Antibody Fv variants against a Streptococcus suis ATP-binding membrane protein

Target, the ATP-binding membrane protein or possibly one domain of it: MIIWLNGPFGVGKTTLANILHKRIENSYLYDPELLGDFLQHQLPQTVCPEDFQDYSVWRQSTYKIVFNLATKTDKIIIIPMTIYKKEYYQEIIQQLMQDKIPLEHYILLADKTTQPFWNV

Starting Fv: VH: EVQLVESGAEVKKPGSSVKVSCKASGDTFSWSTFSWVRQAPGQGLEWMGGIIPIYDLANYAQKFQGRVTITADESTSTAYMELSSLRSEDTAVYYCAREAFVVDLDRLILAGIEVWGQGTTVTVSS VL: QSALTQPASVSGSLGQSVTISCTGSSSDVVLFVFVSWYQQHPGKAPNLMIYDTNRASGVSNRFSGSKSGNTASLTISGLQAEDEADYYCSSSGFVNRRVFGGGTKLTVL

A model of the two together, with the target as the first chain:
Amino acid sequence: MIIWLNGPFGVGKTTLANILHKRIENSYLYDPELLGDFLQHQLPQTVCPEDFQDYSVWRQSTYKIVFNLATKTDKIIIIPMTIYKKEYYQEIIQQLMQDKIPLEHYILLADKTTQPFWNV
Amino acid sequence: EVQLVESGAEVKKPGSSVKVSCKASGDTFSWSTFSWVRQAPGQGLEWMGGIIPIYDLANYAQKFQGRVTITADESTSTAYMELSSLRSEDTAVYYCAREAFVVDLDRLILAGIEVWGQGTTVTVSS
Amino acid sequence: QSALTQPASVSGSLGQSVTISCTGSSSDVVLFVFVSWYQQHPGKAPNLMIYDTNRASGVSNRFSGSKSGNTASLTISGLQAEDEADYYCSSSGFVNRRVFGGGTKLTVL
Repeated sequence: MIIWLNGPFGVGKTTLANILHKRIENSYLYDPELLGDFLQHQLPQTVCPEDFQDYSVWRQSTYKIVFNLATKTDKIIIIPMTIYKKEYYQEIIQQLMQDKIPLEHYILLADKTTQPFWNV
Repeated sequence: EVQLVESGAEVKKPGSSVKVSCKASGDTFSWSTFSWVRQAPGQGLEWMGGIIPIYDLANYAQKFQGRVTITADESTSTAYMELSSLRSEDTAVYYCAREAFVVDLDRLILAGIEVWGQGTTVTVSS
Repeated sequence: QSALTQPASVSGSLGQSVTISCTGSSSDVVLFVFVSWYQQHPGKAPNLMIYDTNRASGVSNRFSGSKSGNTASLTISGLQAEDEADYYCSSSGFVNRRVFGGGTKLTVL
């Protein structure tokens, strides 16, 4: 099973992913940004775009890695990653759902109206 | 502040369709997740489906699959729910709602429907 | 099998405490990760009270949520007349579905 945490950059996806990983004992946290960073450090800019999400090899590799984590383990796979284009969503998240992988997709928002500490 | 304003009450005949609109205020429409929830008289809340406007991605409860269509128009910040082949048991209040997944730096604030429309009464009678 | 079970009704006197339970099926594939609680007065839209174990903005500290295993609980202390309402639990279901409990009518005596 996959829990995909999506949403705007800087909304707190990684923070939520870490908290979920602590709360769900049989879970595994996968960070696709580490692969992106690796590809950008290893490859010249003529090969790997400035935004690694625009690189088809990153998208294909992310799909394959997540597919293997979900099918070769009995763990709940937690993935904090913004997918900012419909086409990229189709290549990764939608493809996993079409493969019959159980997937929960959440979009996080930073909402300024949720401020419980100053309503006392 | 996000506010959700739904279209007015409707009276429909069996076999017809209804389309309810939900206009969102605020600047986060594309990344929001919108849900449609109905409530028949004297009954509980029933989730019908939802949409993620940025992907034009709709998901439906199995009970409504094939009869409901949920769409979004980013240019007008409006979500729509269309229910076809209406029956008397489809008489209900239809709510649109925005899913809220909020993270507070001091503690985790998780998932709920924080913003609800005022509800649209749909009456199906012959 | 993928239902959330709530008691149909609960009651309590002014100033007392009540607890409303919400239990997921022990044999289902529903993850009990995100549970939220809603209050609904007659003729009004539902209002978010608790998400996970945290109070929503503007909600009185008389309302508290807790969770253990596949059971979530809403506790209302210092009952007031205006607490008389219907209360629903909700969670994300399998395949990114939202599921609502059947609702609990709270009567304040």

The site combined a strand around target Tyr106 and Ile107 with nearby helices and loops. In the starting design, heavy Phe101 and light Asn96 lay along that strand. Heavy Trp31 met the target's Gly7–Pro8 loop, heavy Tyr55 and Leu57 met target Tyr89, and heavy Leu108 and Leu110 rested on the helix carrying target Leu16.

Binder residues are marked heavy or light and numbered sequentially along each chain. All structures and binding changes here were computed, and none was observed experimentally.

1. The light N96F variant was predicted to engage the target less strongly than the starting design, which remained the running best. In CDR-L3, Asn96 had rested against target His105 and hydrogen-bonded to its backbone. A phenylalanine side chain cannot make that bond, which may explain the loss, although the variant could not be placed reliably on the target.

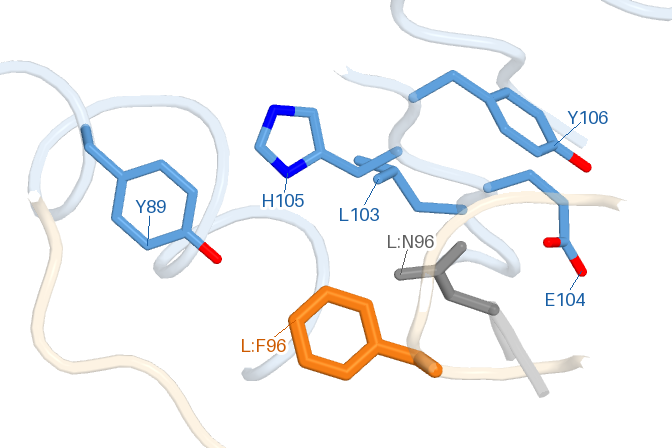
Light N96F laid onto the earlier design's pose near target Leu103, Glu104 and His105, with the old side chain gray, the new one orange and target residues blue. In every panel, a dashed line is a polar contact in that particular model; a bond that most other predictions lack is treated as absent in the text.

2. Heavy W31M with heavy L110M was modelled as a likely looser binder than the running best and was dropped. Trp31 in CDR-H1 had covered target Gly7, Pro8, Thr82, Tyr84 and Ile107, while Leu110 in CDR-H3 had touched target Leu16. No dependable pose emerged. Flexible methionines may have filled these places less well, but the two effects could not be separated.

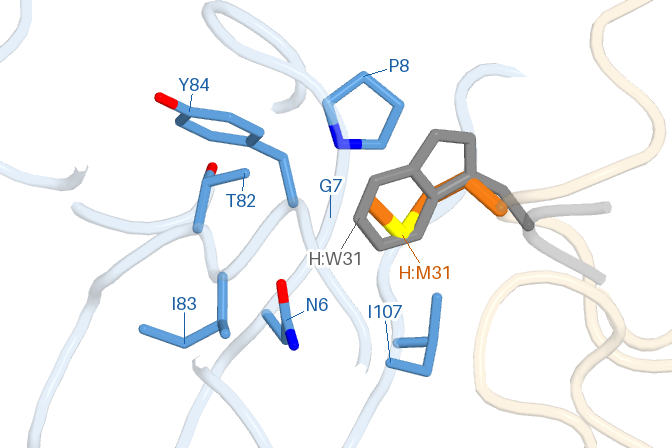
Heavy W31M with target Gly7, Pro8, Thr82, Tyr84 and Ile107.

3. Heavy Y55N brought a large loss in predicted affinity and was not kept. In CDR-H2, Tyr55 had hydrogen-bonded to target Asn6 and the Ile83 backbone while packing against target Ile83, Lys85, Lys86 and Tyr89. The variant's pose was uncertain. Asparagine can form hydrogen bonds, but it probably lacked the reach and ring surface to do both jobs.

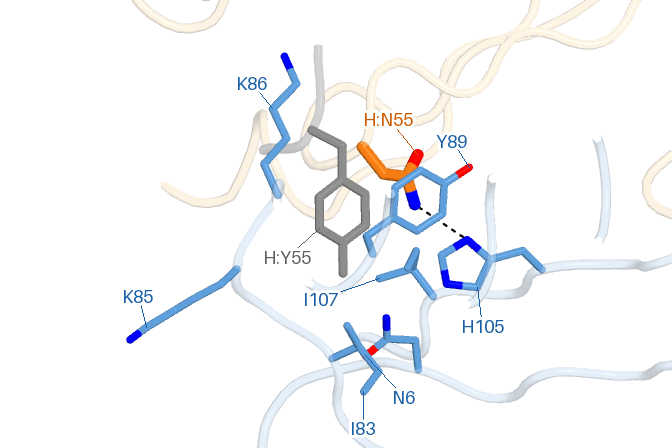
Heavy Y55N with target Asn6, Ile83, Lys85, Lys86 and Tyr89.

4. The variant with heavy D106L and light V33G was expected to bind less strongly than the running best and was set aside. Heavy Asp106 in CDR-H3 had made no lasting contact, and light Val33 in CDR-L1 had only grazed target Leu20 and Ile24. With no reliable new pose, these sparse contacts did not explain the loss.

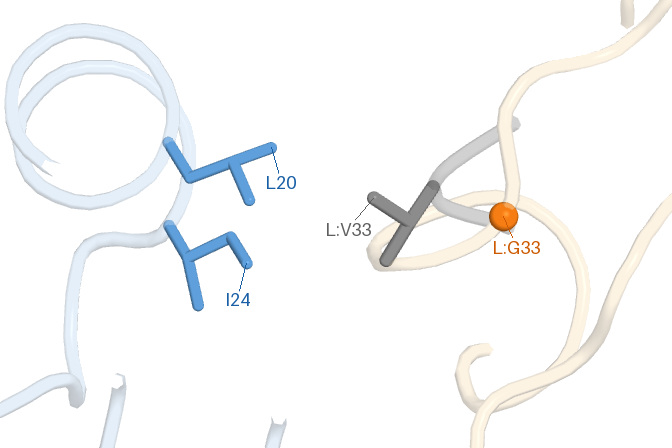
Light V33G laid onto the earlier design's pose beside target Leu20 and Ile24.

5. Heavy R98K with light F94A was computed to be likely tighter and became the running best. In CDR-L3, Phe94 had leaned on target Pro102, whereas Ala94 sat against target Glu104 and Tyr106. Neighbouring light Val95 gained packing and a backbone-to-backbone hydrogen bond with target His105, although heavy Tyr55 lost target Lys86. Heavy position 98 merely traded a faint contact with target Leu109 for one with Asp111. The small alanine may have let CDR-L3 settle against the strand, but neither replacement was tested alone.

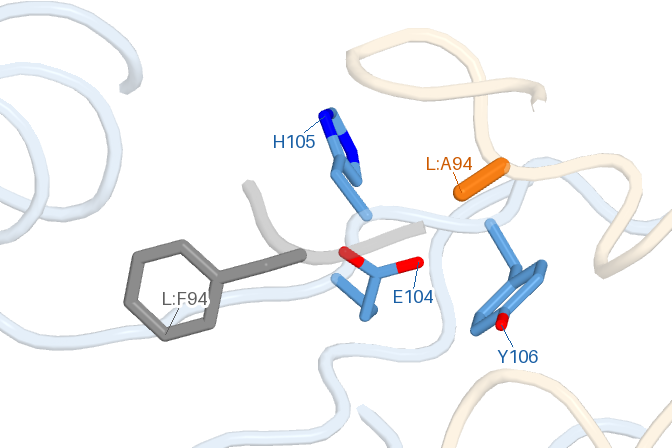
Light F94A beside target Glu104, His105 and Tyr106, with the old binder laid onto the new pose.

6. Heavy I109W with light A94K gave a large predicted affinity loss, and neither was retained. Heavy Ile109 in CDR-H3 had no consistent target partner, while light Ala94 had fitted against target Glu104 and Tyr106. The variant had no trustworthy pose. Lysine may have been too long for that spot despite the nearby negative charge, or the bulky tryptophan may have disturbed CDR-H3.

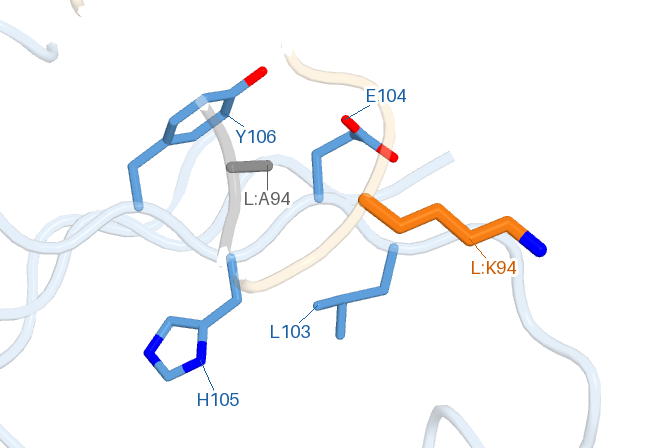
Light A94K laid onto the earlier design's pose beside target Leu103 through Tyr106.

7. The heavy Y55K variant was predicted to engage the target far less strongly than the running best and was discarded. Heavy Tyr55 had still bonded to target Asn6 and the Ile83 backbone and lain against target Lys85 and Tyr89. The new complex could not be modelled with confidence. Losing the ring and hydroxyl was the likely cost, as with asparagine, and a positive charge near target lysines may have added to it.

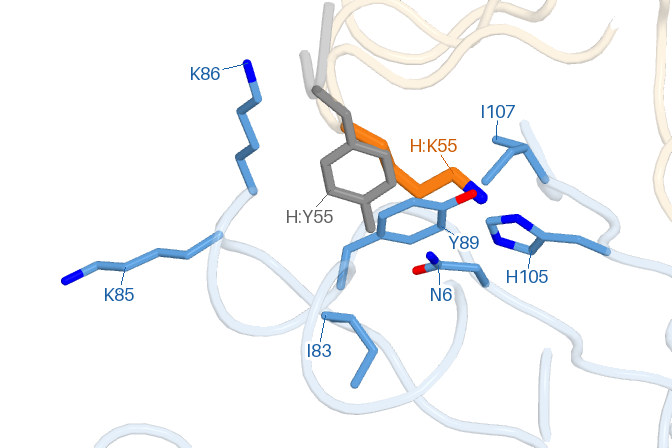
Heavy Y55K laid onto the earlier design's pose among target Asn6, Ile83, Lys85, Lys86 and Tyr89.

8. Light Y51H was modelled as likely on par with the running best and was not carried forward. This framework tyrosine had only brushed target Phe117, and histidine held no stable contact. Elsewhere, heavy Tyr55 regained target Lys86 and heavy Leu105 reached target Thr15, while light Ala94 lost target Glu104. The position appeared to contribute little.

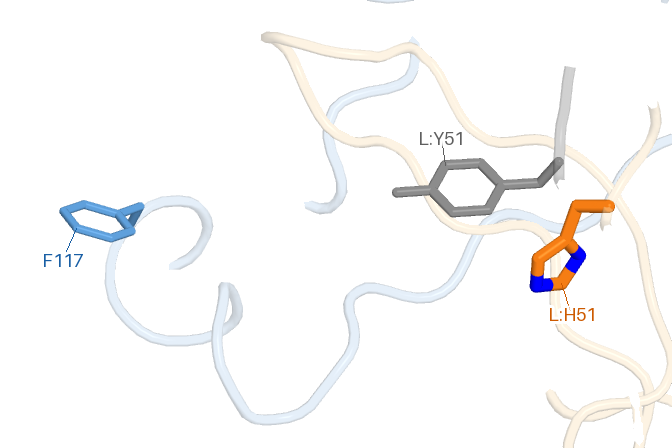
Light Y51H beside target Phe117.

9. Light F34W lowered predicted affinity, so the running best stood. Both the old and the new CDR-L1 ring lay against target Tyr106, and the larger one found no additional partner. Heavy Glu114 also came close to target Asp111. Repulsion between those negative charges may have contributed, but the contacts at the replaced residue did not account for the loss.

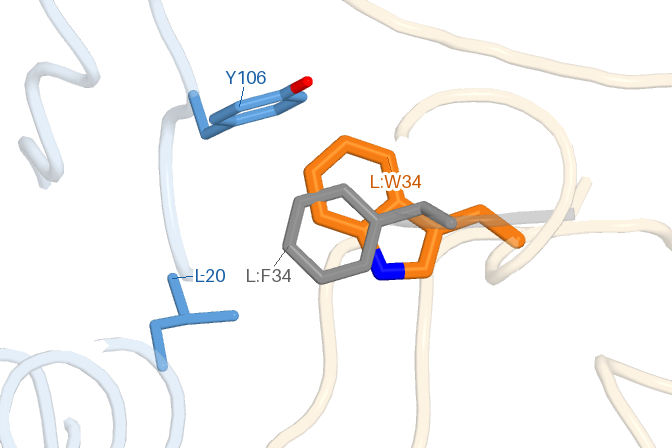
Light F34W with target Leu20 and Tyr106.

10. The light F34N variant was expected to bind about as strongly as the running best, which stayed unchanged. Asparagine gave up the ring's contact with target Tyr106, and the pose shifted. Heavy Ile109 now met target Tyr106 and heavy Leu105 made a backbone hydrogen bond to target Arg23, while heavy Leu108 lost target Ile19. The new CDR-H3 contacts may have compensated for the missing ring.

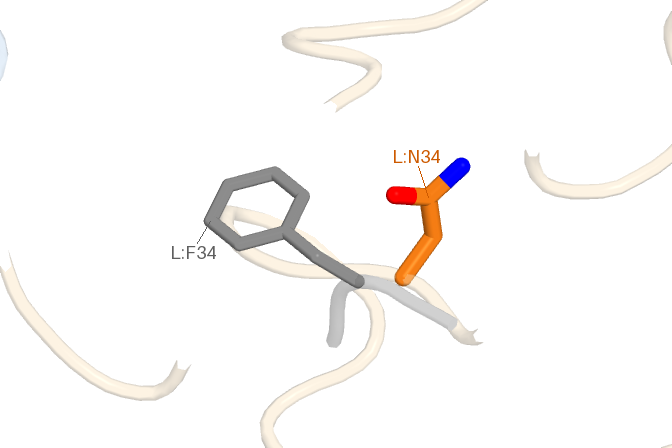
Light F34N with the old binder laid onto the new pose and no target residue near enough to draw.

11. Heavy L108P with heavy E114D was computed to be roughly level with the running best and was not adopted. Leu108 in CDR-H3 had touched target Leu16, Ile19 and Arg23, and proline kept none of them. Heavy position 114 had no steady partner with either acid. Heavy Ile109 took over target Leu16 and Ile19, and light Val95 gained target Ile107. Keeping the helix covered by a neighbouring hydrophobic residue may have been enough.

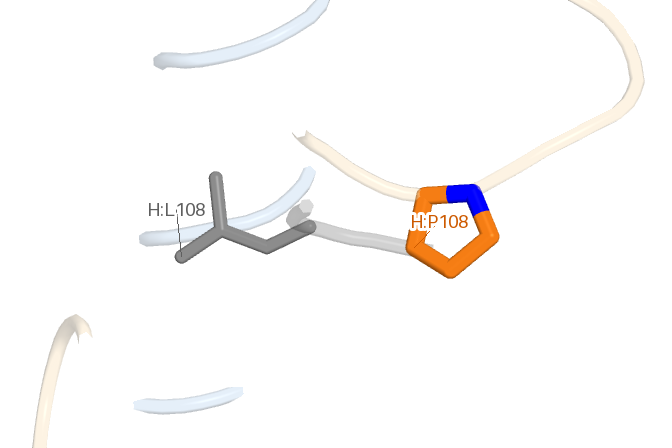
Heavy L108P with the old binder laid onto the new pose and no target residue within drawing range.

12. Heavy I54L with light G93M produced a large drop in predicted affinity and was rejected. In CDR-H2, Ile54 had skimmed target Tyr84, and leucine skimmed both Tyr84 and Lys86. Light position 93 in CDR-L3 stayed in marginal contact with target Tyr106. The pose moved, however: heavy Tyr55 exchanged packing on target Ile83 for Lys86, and heavy Val102 lost target Thr114. Either replacement may have reshaped its loop, since neither had much direct contact to lose.

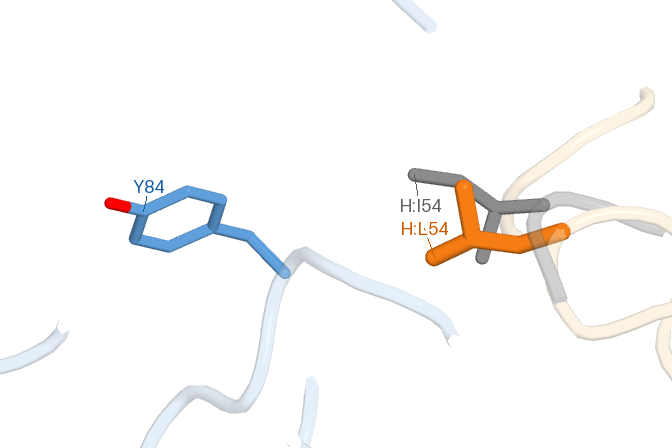
Heavy I54L beside target Tyr84.

13. The heavy E99A variant was predicted to engage the target more strongly than the running best and took its place. Neither glutamate nor alanine at this CDR-H3 position made a persistent target contact. The gains lay elsewhere, with heavy Tyr55 meeting target Lys86, heavy Leu57 meeting target Gln90 and heavy Val102 meeting target Trp118. The benefit was probably indirect, perhaps from removing a charge that was poorly accommodated at the base of the loop.

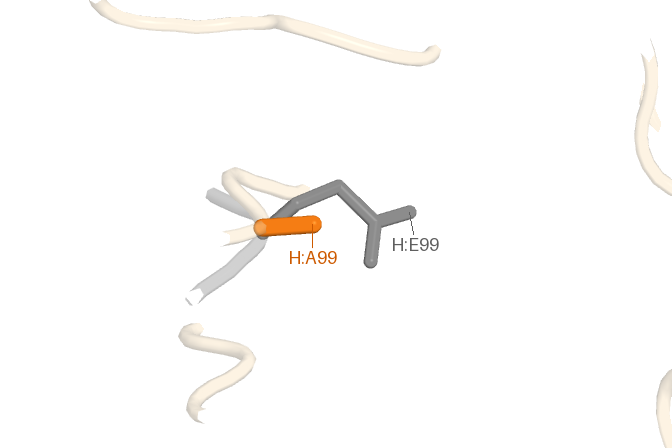
Heavy E99A, with no target residue close enough to be shown.

14. Heavy Y55V with heavy N59F was modelled as likely far looser than the running best and was dropped. Heavy Val55 touched only target Tyr84, losing the tyrosine's packing and its hydrogen bonds to target Asn6 and Ile83. Also in CDR-H2, Phe59 packed against target Tyr89 and Met97, which asparagine had hardly reached. Heavy Asp56 gained a salt bridge to target Lys86, while heavy Leu57 lost target Gln90 and heavy Val103 lost target Leu16. The earlier single replacements made the missing tyrosine the likelier cause, though N59F was never assessed alone.

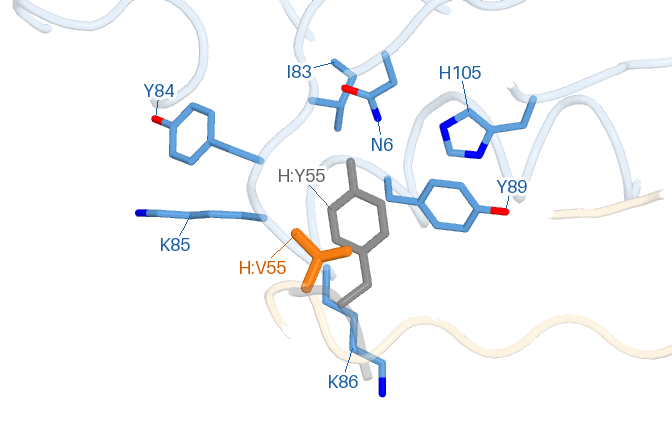
Heavy Y55V with target Asn6, Ile83, Tyr84, Lys86 and Tyr89.

15. Heavy L57I gave a predicted affinity gain and became the running best. Isoleucine at this CDR-H2 position met the same helical residues as leucine had, target Lys86, Tyr89 and Gln90, and light Val30 gained a contact with target Ile3. Branching nearer the backbone may have steadied the loop or suited the helix surface, but the unchanged partners left the reason open.

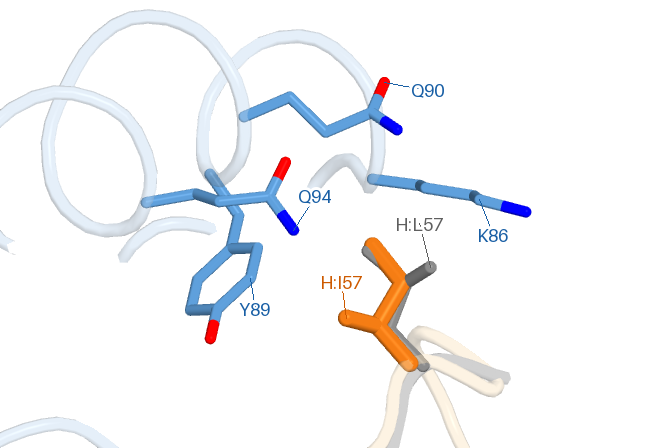
Heavy L57I with target Lys86, Tyr89, Gln90 and Gln94.

16. The variant with heavy W31H and light A94H was expected to bind far less strongly than the running best and was not kept. Heavy Trp31 had spanned target Asn6, Gly7, Pro8, Thr82 and Ile107, and light Ala94 had lain against target Glu104 and Tyr106. No convincing pose was found. Histidine is smaller and more polar than tryptophan yet much bulkier than alanine, so it may have underfilled one site, crowded the other, or both.

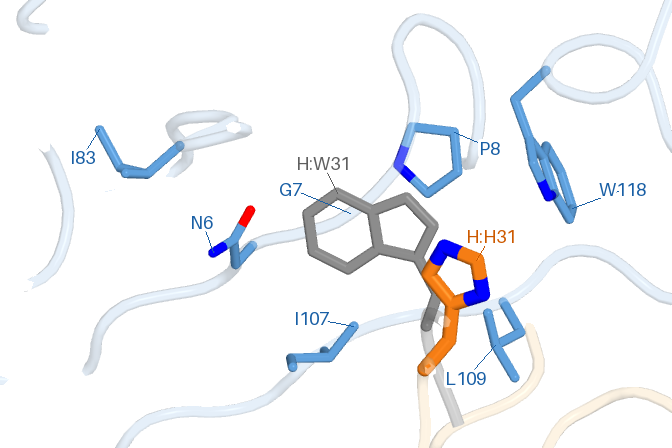
Heavy W31H with target Asn6, Gly7, Pro8 and Ile107.

17. Heavy W31I with light F34M was computed to be likely much looser, leaving the running best in place. Heavy Ile31 touched target Phe117 and Trp118 instead of the tryptophan's patch around target Pro8 and Ile107. Light Met34 lost the ring's contacts with target Leu20 and Tyr106. Heavy Thr28 gained target Thr114 and light Val95 gained target His105, while heavy Val103 lost target Leu16. Since light F34N had been tolerated, losing the tryptophan seemed the more probable cause, though this pair could not establish it.

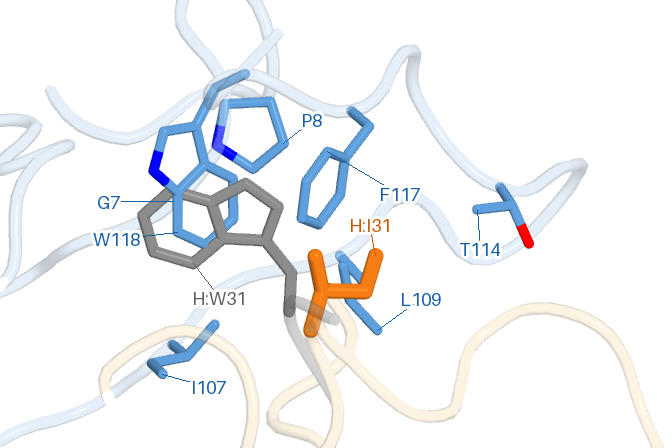
Heavy W31I with target Gly7, Pro8, Ile107, Phe117 and Trp118.

The best design overall was variant 15, which carried heavy L57I, R98K and E99A with light F94A. It was predicted to bind far better than the start, and its interface was modelled with confidence.

Final Fv: VH: EVQLVESGAEVKKPGSSVKVSCKASGDTFSWSTFSWVRQAPGQGLEWMGGIIPIYDIANYAQKFQGRVTITADESTSTAYMELSSLRSEDTAVYYCAKAAFVVDLDRLILAGIEVWGQGTTVTVSS VL: QSALTQPASVSGSLGQSVTISCTGSSSDVVLFVFVSWYQQHPGKAPNLMIYDTNRASGVSNRFSGSKSGNTASLTISGLQAEDEADYYCSSSGAVNRRVFGGGTKLTVL

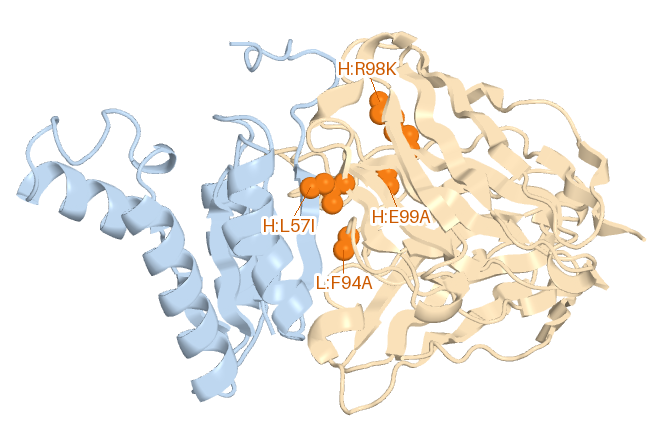
The whole final complex, with the target pale blue, the binder pale orange and side chains that differ from the start as orange spheres.

For this target, the predictions most clearly favored tyrosine at heavy 55, where one side chain supplied hydrogen bonds to target Asn6 and the Ile83 backbone along with packing against target Lys85, Lys86 and Tyr89. Beside it, isoleucine was preferred to leucine at heavy 57. The broad ring of heavy Trp31 also appeared to suit the surface around target Gly7, Pro8 and Ile107, although it was only ever replaced alongside another residue.

Along the target strand, the favored design relied on close backbone pairing. Heavy Phe101 bonded backbone to backbone with target Ile107 and Leu109, light Val95 did the same with target His105, and light Asn96 bonded to the backbone of target Leu103 and His105. The predictions favored keeping that asparagine and, on the weaker evidence of paired replacements, small residues at light 93 and 94. Aliphatic CDR-H3 side chains covered target Thr15, Leu16 and Ile19, with some apparent freedom over which residue did so. Salt bridges joined light Asp52 to target Arg23 and light Arg97 to target Glu104, though neither was tested.

Away from direct contact, the predictions preferred alanine to glutamate at heavy 99. They weighed against giving up heavy Tyr55 or Trp31, enlarging light Phe34 to tryptophan, and adding bulk where CDR-L3 met the strand.